The binder covers a largely helical surface of the B12-binding N-terminal domain-containing protein from Alkalibaculum bacchi, where nonpolar side chains lie among acidic and basic ones. The sequence shown may be a single domain of that protein.

Target: MKTIGVKNNECIVDYDELSKVVGNLDKDQIIHICQGFVNGDLDDDMKEVFIKAMKDGVDRVTKRFECGEYNIKDIIFMRDILDKVMKMIEVAMYRSSF

The starting binder is an antibody Fv: VH: EVQLEESGGGLVTPGGSLRLSCAASGYAMILYEMSWVRQTPEKRLEWVAFIEYKKSEKSYPDTVKGRFTISRDDAKNTLYLQMSSLQSEDTAMYYCTREILFSMDYWGRGTTLTVSS VL: QAVVTQESALTTSPGETVTLTCRSSTGSKIGGLMKNWVQEKPDHLFTGLIGAFNLRLAGVPVRFSGSLIGGKAALTITGAQTEDEAIYFCALPSRRSWVFGGGTKLTVL

Predicted complex (target, then binder):
């Protein structure tokens, strides 16, 4: 089991499930998992898994757009999700840097 | 497969202008941030321009601000760098780069700009 | 703007483990996790190796790993090979910008 999130008070990361969630444009679930990331619920290994799953999920969205399963509105929606994820990470990471 | 191919480099005299292009293939550029990075003859890497997908969010270091303009045409999957008031210090190999989630994952092959009298 | 500092040169032998380090002038643990590693081979072939949060980028051999050592970003090559002879740049993203280190020339003899 490798799902990113909180389960039985443990933070568990599932690369396969997260990349599918991202590829399916599931905004609420993506943001929920990202909250675990920024709250420090994930250790460094799990943070790496989260970033990889996000990137690979975006690649899947691109492929679905190229084959016609997704249209430009789906791409814009994915971009809005990414902007929110990146902003959440920036706020959590950069406010204490320097 | 993801590929980035720069073009438009050449020899320019000081004060001249040139536009570089970067053709992206194998992905939808709109999902990604992109940058121009140059490598000087001294082998130093210098970031020179950044653009996010919204086109309105651009950034430049002070060394090129006001002289360089980055732009993107997502329908053509193409990135541009318009350079003006070129100086000898701008001589370099210019690369476009792709980034997502704070990670710079792909680089182009580069195009050479030489600014010389 | 921050200054990113790397060793200028390192030498290793095939099969050995070598670690390159990257320090920023404004240093922080967060900044260490954001640093990227890029490899330059002849002729001007640049390849992303390590992204933010020590992510090994697609197609990069498993012998390359990123880590945080004493708050500094580190690139470790476990079992170096002769084709790993290259220049390795550390890059620090900042809000919509990048700062590069001077690069480490790795020689594999």
């Amino acid at each position: 089991m490798k799902t990113i999130g909180v389960k039985n008070n443990e933070c568990i990361v599932d690369y396969d499930e997260l990349s599918k969630v991202v590829g399916n444009l599931d905004k609420d679930q993506i943001i929920h998992i990202c909250q675990g990331f920024v709250n420090g619920d994930l250790d460094d290994d799990m943070k790496e898994v989260f970033i990889k799953a996000m990137k690979d999920g975006v690649d899947r969205v691109t492929k679905r757009f190229e084959c016609g399963e997704y249209n430009i509105k789906d791409i814009i929606f994915m971009r809005d999700i990414l902007d929110k994820v990146m902003k959440m990470i920036e706020v959590a990471m950069y406010r204490s840097s320097f | 497969e993801v590929q980035l191919e720069e073009s438009g480099g050449g020899l320019v005299t000081p004060g001249g202008s040139l536009r570089l292009s970067c053709a992206a293939s194998g992905y939808a550029m709109i999902l990604y941030e992109m940058s121009w990075v140059r490598q000087t003859p001294e082998k130093r890497l210098e970031w020179v321009a950044f653009i996010e997908y919204k086109k309105s969010e651009k950034s430049y270091p002070d060394t090129v601000k006001g002289r360089f303009t980055i732009s993107r045409d997502d329908a053509k999957n193409t990135l541009y760098l318009q350079m003006s008031s070129l100086q000898s210090e701008d001589t370099a190999m210019y690369y476009c780069t792709r980034e997502i989630l704070f990670s710079m994952d792909y680089w182009g092959r580069g195009t050479t700009l030489t600014v010389s009298s | 703007q921050a200054v990113v500092t790397q060793e200028s040169a390192l030498t290793t032998s095939p099969g050995e483990t070598v670690t390159l380090t990257c320090r920023s002038s404004t240093g922080s643990k967060i900044g260490g996790l954001m640093k990227n590693w890029v490899q330059e081979k002849p002729d001007h072939l640049f390849t992303g190796l390590i992204g933010a949060f020590n992510l090994r980028l697609a197609g990069v051999p498993v012998r390359f790993s990123g880590s945080l050592i004493g708050g500094k970003a580190a690139l470790t090559i476990t079992g170096a090979q002769t084709e790993d002879e290259a220049i390795y740049f550390c890059a620090l993203p900042s809000r919509r910008s990048w700062v590069f280190g001077g690069g480490t020339k790795l020689t594999v003899l």

Every structure and binding effect here is inferred by computation, not observed. H: and L: mark the binder's heavy and light chains, and unprefixed residues belong to the target. Numbering runs sequentially along each chain rather than following an antibody scheme. Each variant adds one mutation to the working design, the best so far.

Should the binder carry R to Y at position L:95, its predicted affinity holds steady. Neither side chain at this CDR-L3 position keeps a lasting contact with the target, so exchanging a charge for a ring appears to matter little. Arginine stays.

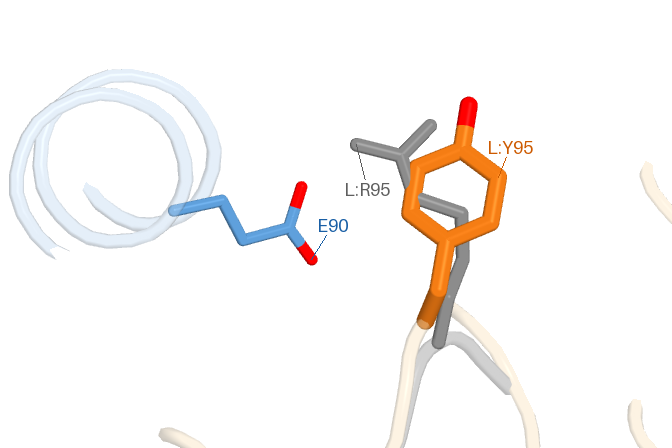
R to Y at position L:95 near E90, with the old side chain gray, the new one orange and target residues blue. The close-ups each come from a single predicted structure, whose polar contacts are dashed; a bond that most other predictions lack is treated as absent in the text.

Consider F to I at position H:102: predicted binding is far looser. In CDR-H3, H:F102 lies against M86, I89 and E90, whereas the isoleucine variant cannot be placed reliably on the target. Both residues are hydrophobic, which suggests that the reach and flat face of the ring matter. Phenylalanine stays.

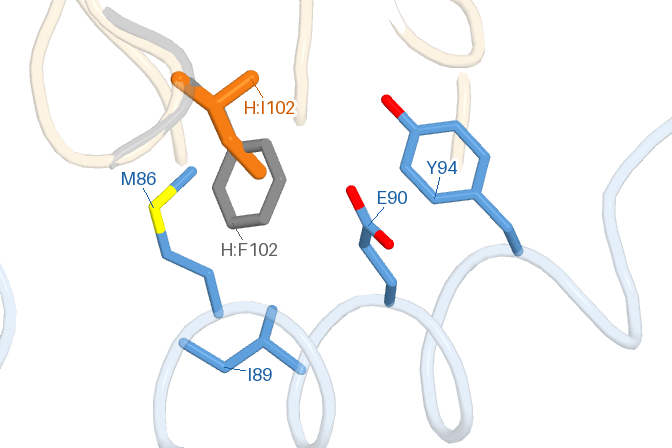
F to I at position H:102, laid onto the earlier design's pose, with M86, I89, E90 and Y94.

By prediction, I to L at position L:30 leaves the binder holding the target about as tightly. Both isomers rest against M93 from CDR-L1, so this contact seems indifferent to where the side chain branches. The working design is unchanged.

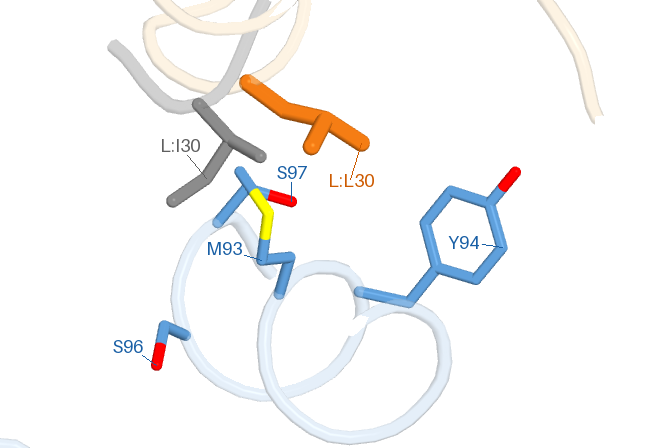
I to L at position L:30, with M93, Y94, S96 and S97.

If the binder takes D to G at position H:105, its computed affinity stays level. This CDR-H3 aspartate forms a salt bridge with K55 that glycine cannot, and the hydrogen bond from H:Y32 to D59 also goes. However, H:R98 no longer sits near the like charge of K55, and H:E33 meets M86. The changes may offset one another. Aspartate is retained.

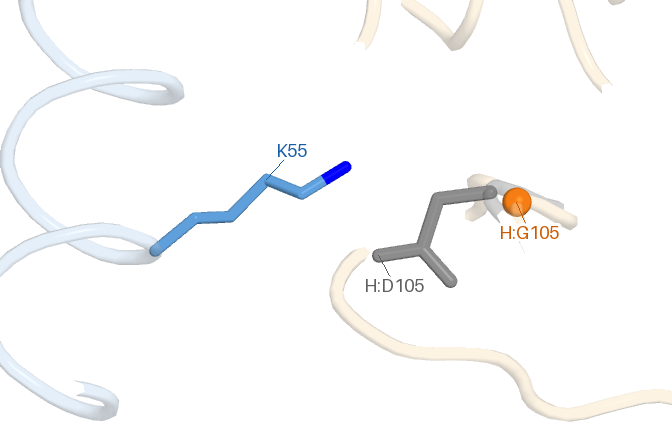
D to G at position H:105, with K55.

Take L to H at position H:101: the expected result is much weaker binding. This CDR-H3 leucine nestles against M54 and K55, and with histidine no dependable binding arrangement emerges. A rigid, polar ring is plausibly a poor match for methionine and the hydrocarbon stem of lysine. Leucine stays.

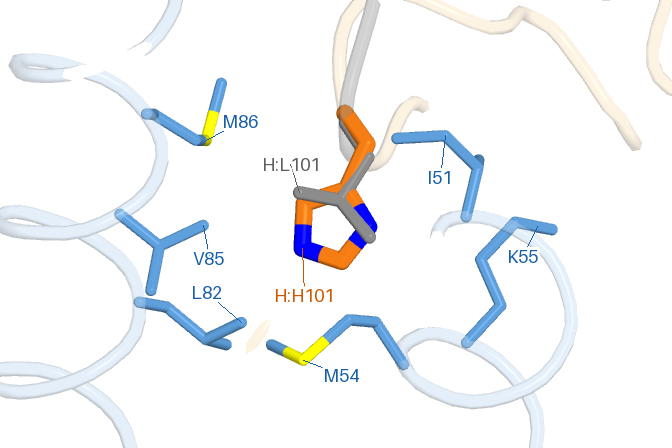
L to H at position H:101, laid onto the earlier design's pose, with I51, M54, K55, L82, V85 and M86.

In the model, L to K at position L:55 leaves the binder gripping far less tightly. From CDR-L2, L:L55 leans on E48, K52 and K55, while the lysine variant's position on the target is uncertain. Although E48 offers an opposite charge, repulsion from the two target lysines and the loss of a compact nonpolar contact may outweigh it. The mutation is dropped.

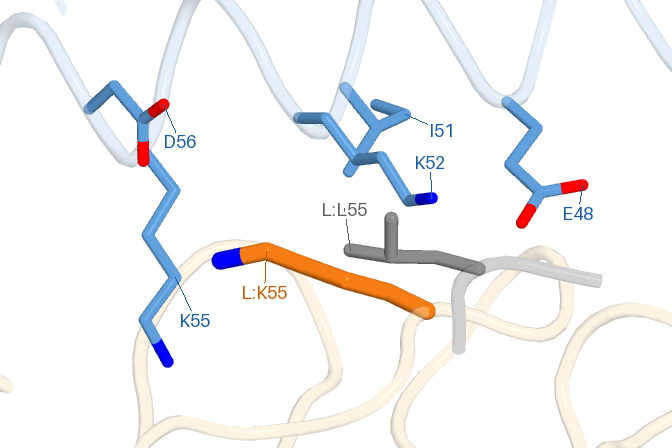
L to K at position L:55, with E48, I51, K52, K55 and D56.

Should the binder carry I to Y at position H:100, its predicted affinity falls sharply. H:I100 fits against K55 and V58 from CDR-H3, and tyrosine yields no trustworthy complex. The likely difficulty is a long ring with a hydroxyl in a space suited to a smaller aliphatic group. Isoleucine stays.

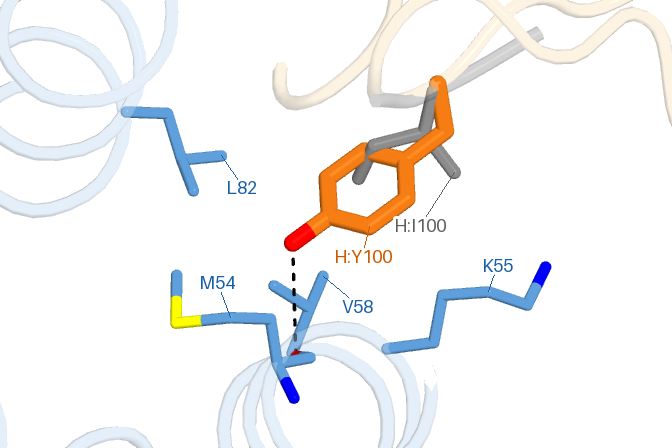
I to Y at position H:100, with M54, K55, V58 and L82.

Consider Y to M at position H:32: predicted binding is essentially the same. The CDR-H1 tyrosine contacts V58 and hydrogen-bonds to D59, whereas methionine only grazes V58 and R79, and L:F53 loses contact with I89. These interactions apparently contribute little on balance. Tyrosine is kept.

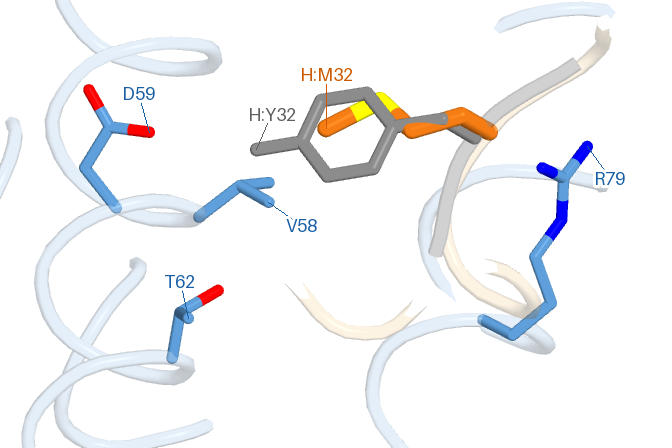
Y to M at position H:32, with V58, D59, T62 and R79.

By prediction, L to Y at position H:101 leaves the binder attached less tightly. Leucine's fit against M54 and K55 gives way to a complex that cannot be modelled with confidence. The penalty is smaller than with histidine, but both results suggest that this site prefers an aliphatic side chain to a ring bearing polar atoms. Leucine again stays.

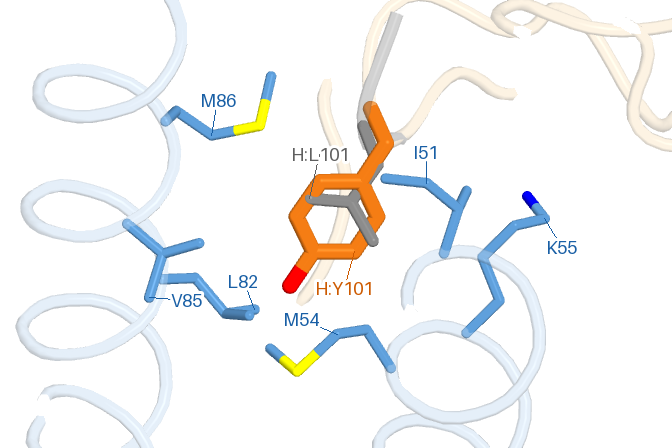
L to Y at position H:101, with I51, M54, K55, L82, V85 and M86.

If the binder takes P to Y at position L:93, its computed affinity rises greatly. The CDR-L3 proline has no lasting target contact, but tyrosine reaches E90 with a hydrogen bond, for which a carboxylate is a good acceptor. Elsewhere, H:L31 gains T62 and H:E33 gains M86, while H:I100 loses V58. The benefit may combine the new bond with a resettling of the interface once proline's backbone constraint is gone. This variant becomes the working design.

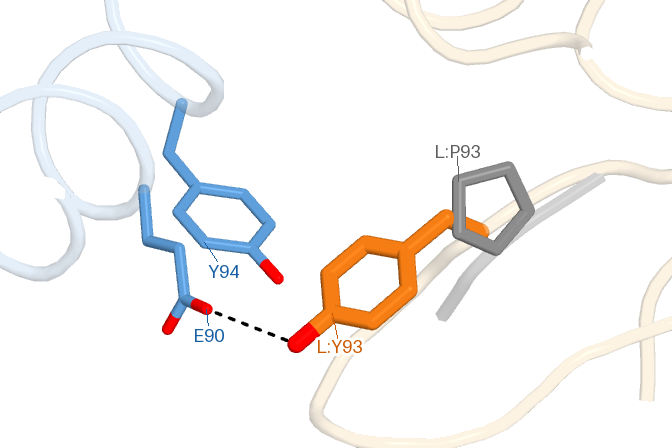
P to Y at position L:93, with E90 and Y94.

Take I to L at position H:30: expected binding is indistinguishable from that of the working design. Either residue covers I75 from CDR-H1, preserving the nonpolar pairing, and H:L31 parts from T62 at no evident cost. Isoleucine remains.

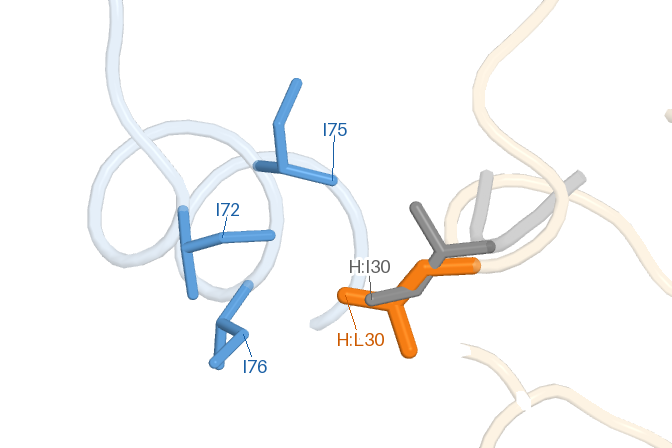
I to L at position H:30, with I72, I75 and I76.

In the model, Y to R at position H:53 leaves the binder holding on more tightly. The CDR-H2 tyrosine lies against R79. Arginine keeps that contact, extends along L82 and D83, and forms a salt bridge with D83, as does its neighbor H:K54. H:L31 gains packing against R79 and L82 but loses T62 and its backbone hydrogen bond to R79, and H:A28 leaves F65. Positive charge facing D83 probably more than repays these losses. The mutation joins L:Y93 in the working design.

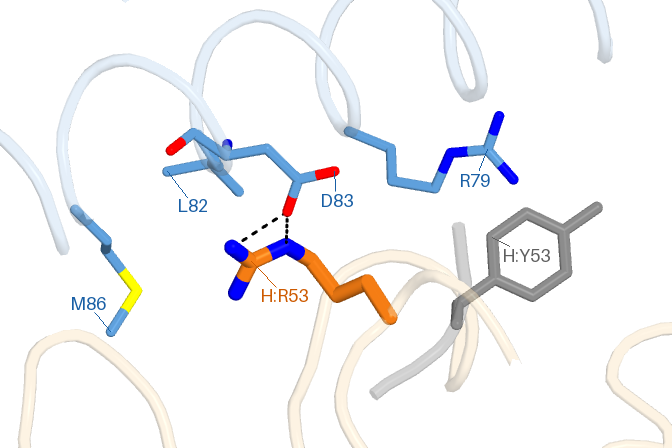
Y to R at position H:53, with R79, L82, D83 and M86.

Should the binder carry A to I at position H:28, its predicted affinity rises. The CDR-H1 alanine only brushes T62 and F65, whereas isoleucine settles against both and reaches I75. The larger nonpolar group presumably fills space that a methyl leaves open. Farther away, H:F102 gains E90, and L:F53 gains I89 while losing F98. This mutation is also carried forward.

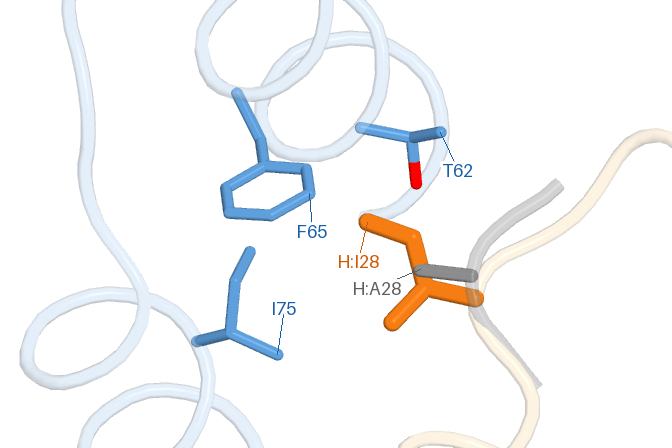
A to I at position H:28, with T62, F65 and I75.

Consider L to F at position L:57: predicted binding is about the same. Phenylalanine turns a glancing CDR-L2 contact with K55 into a fuller one, and H:Y32 comes against V58. The contacts do not explain why this brings no benefit. Leucine is retained.

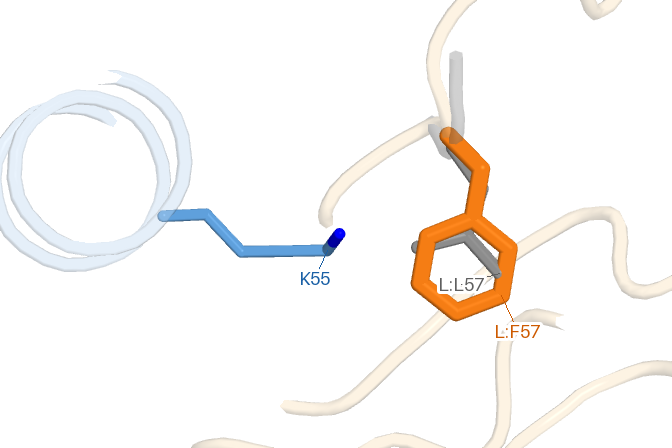
L to F at position L:57, with K55.

By prediction, S to A at position L:94 leaves the binder about as tightly bound. The CDR-L3 serine only skims Y94 and alanine has no persistent contact, so the hydroxyl seems dispensable. Serine stays.

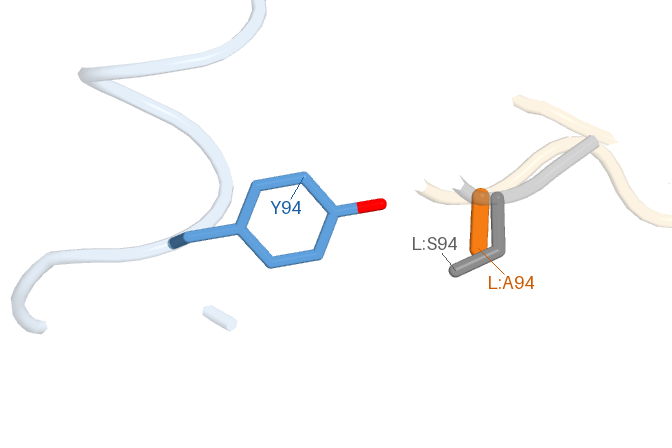
S to A at position L:94, with Y94.

The best design overall carries P to Y at position L:93, Y to R at position H:53 and A to I at position H:28. Its interface is modelled with confidence, and it is predicted to bind far more tightly than the starting Fv.

Final design: VH: EVQLEESGGGLVTPGGSLRLSCAASGYIMILYEMSWVRQTPEKRLEWVAFIERKKSEKSYPDTVKGRFTISRDDAKNTLYLQMSSLQSEDTAMYYCTREILFSMDYWGRGTTLTVSS VL: QAVVTQESALTTSPGETVTLTCRSSTGSKIGGLMKNWVQEKPDHLFTGLIGAFNLRLAGVPVRFSGSLIGGKAALTITGAQTEDEAIYFCALYSRRSWVFGGGTKLTVL

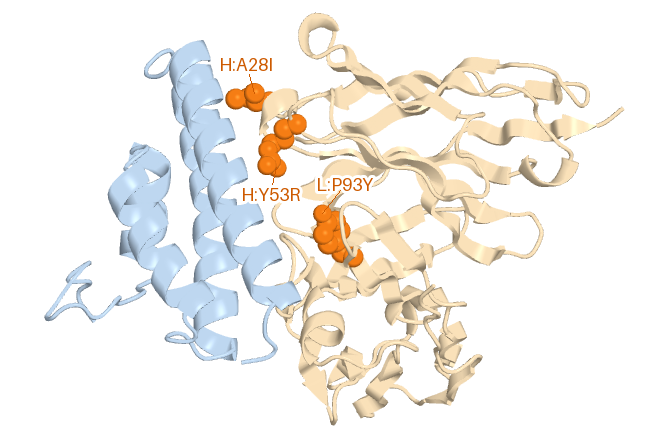
The whole final complex, with the target pale blue, the binder pale orange and side chains that differ from the start as orange spheres.

For this target, the predictions favor a well-fitted nonpolar center in CDR-H3: isoleucine at H:100 against K55, V58 and L82, leucine at H:101 against I51, M54, K55, L82 and M86, and phenylalanine at H:102 against M86, I89 and E90. They also favor leucine at L:55 beside E48 and K52. H:L31 and L:F53 make broad nonpolar contacts too, though no variant tests them.

Around that center, the models prefer isoleucine at H:28 for T62, F65 and I75, arginine at H:53 for D83, and tyrosine at L:93. That tyrosine's hydrogen bond to E90 is not a steady feature of the final model, where the L:R95 backbone bonds to E90 and Y94, so its value may lie partly in shaping the loop. Isoleucine and leucine serve equally at H:30 and L:30, and the changes tried at H:32, H:105, L:57, L:94 and L:95 make little difference. The predictions argue against polar rings at H:100 and H:101, a smaller branched side chain in place of the H:102 ring, and a positive charge at L:55 next to the target's lysines.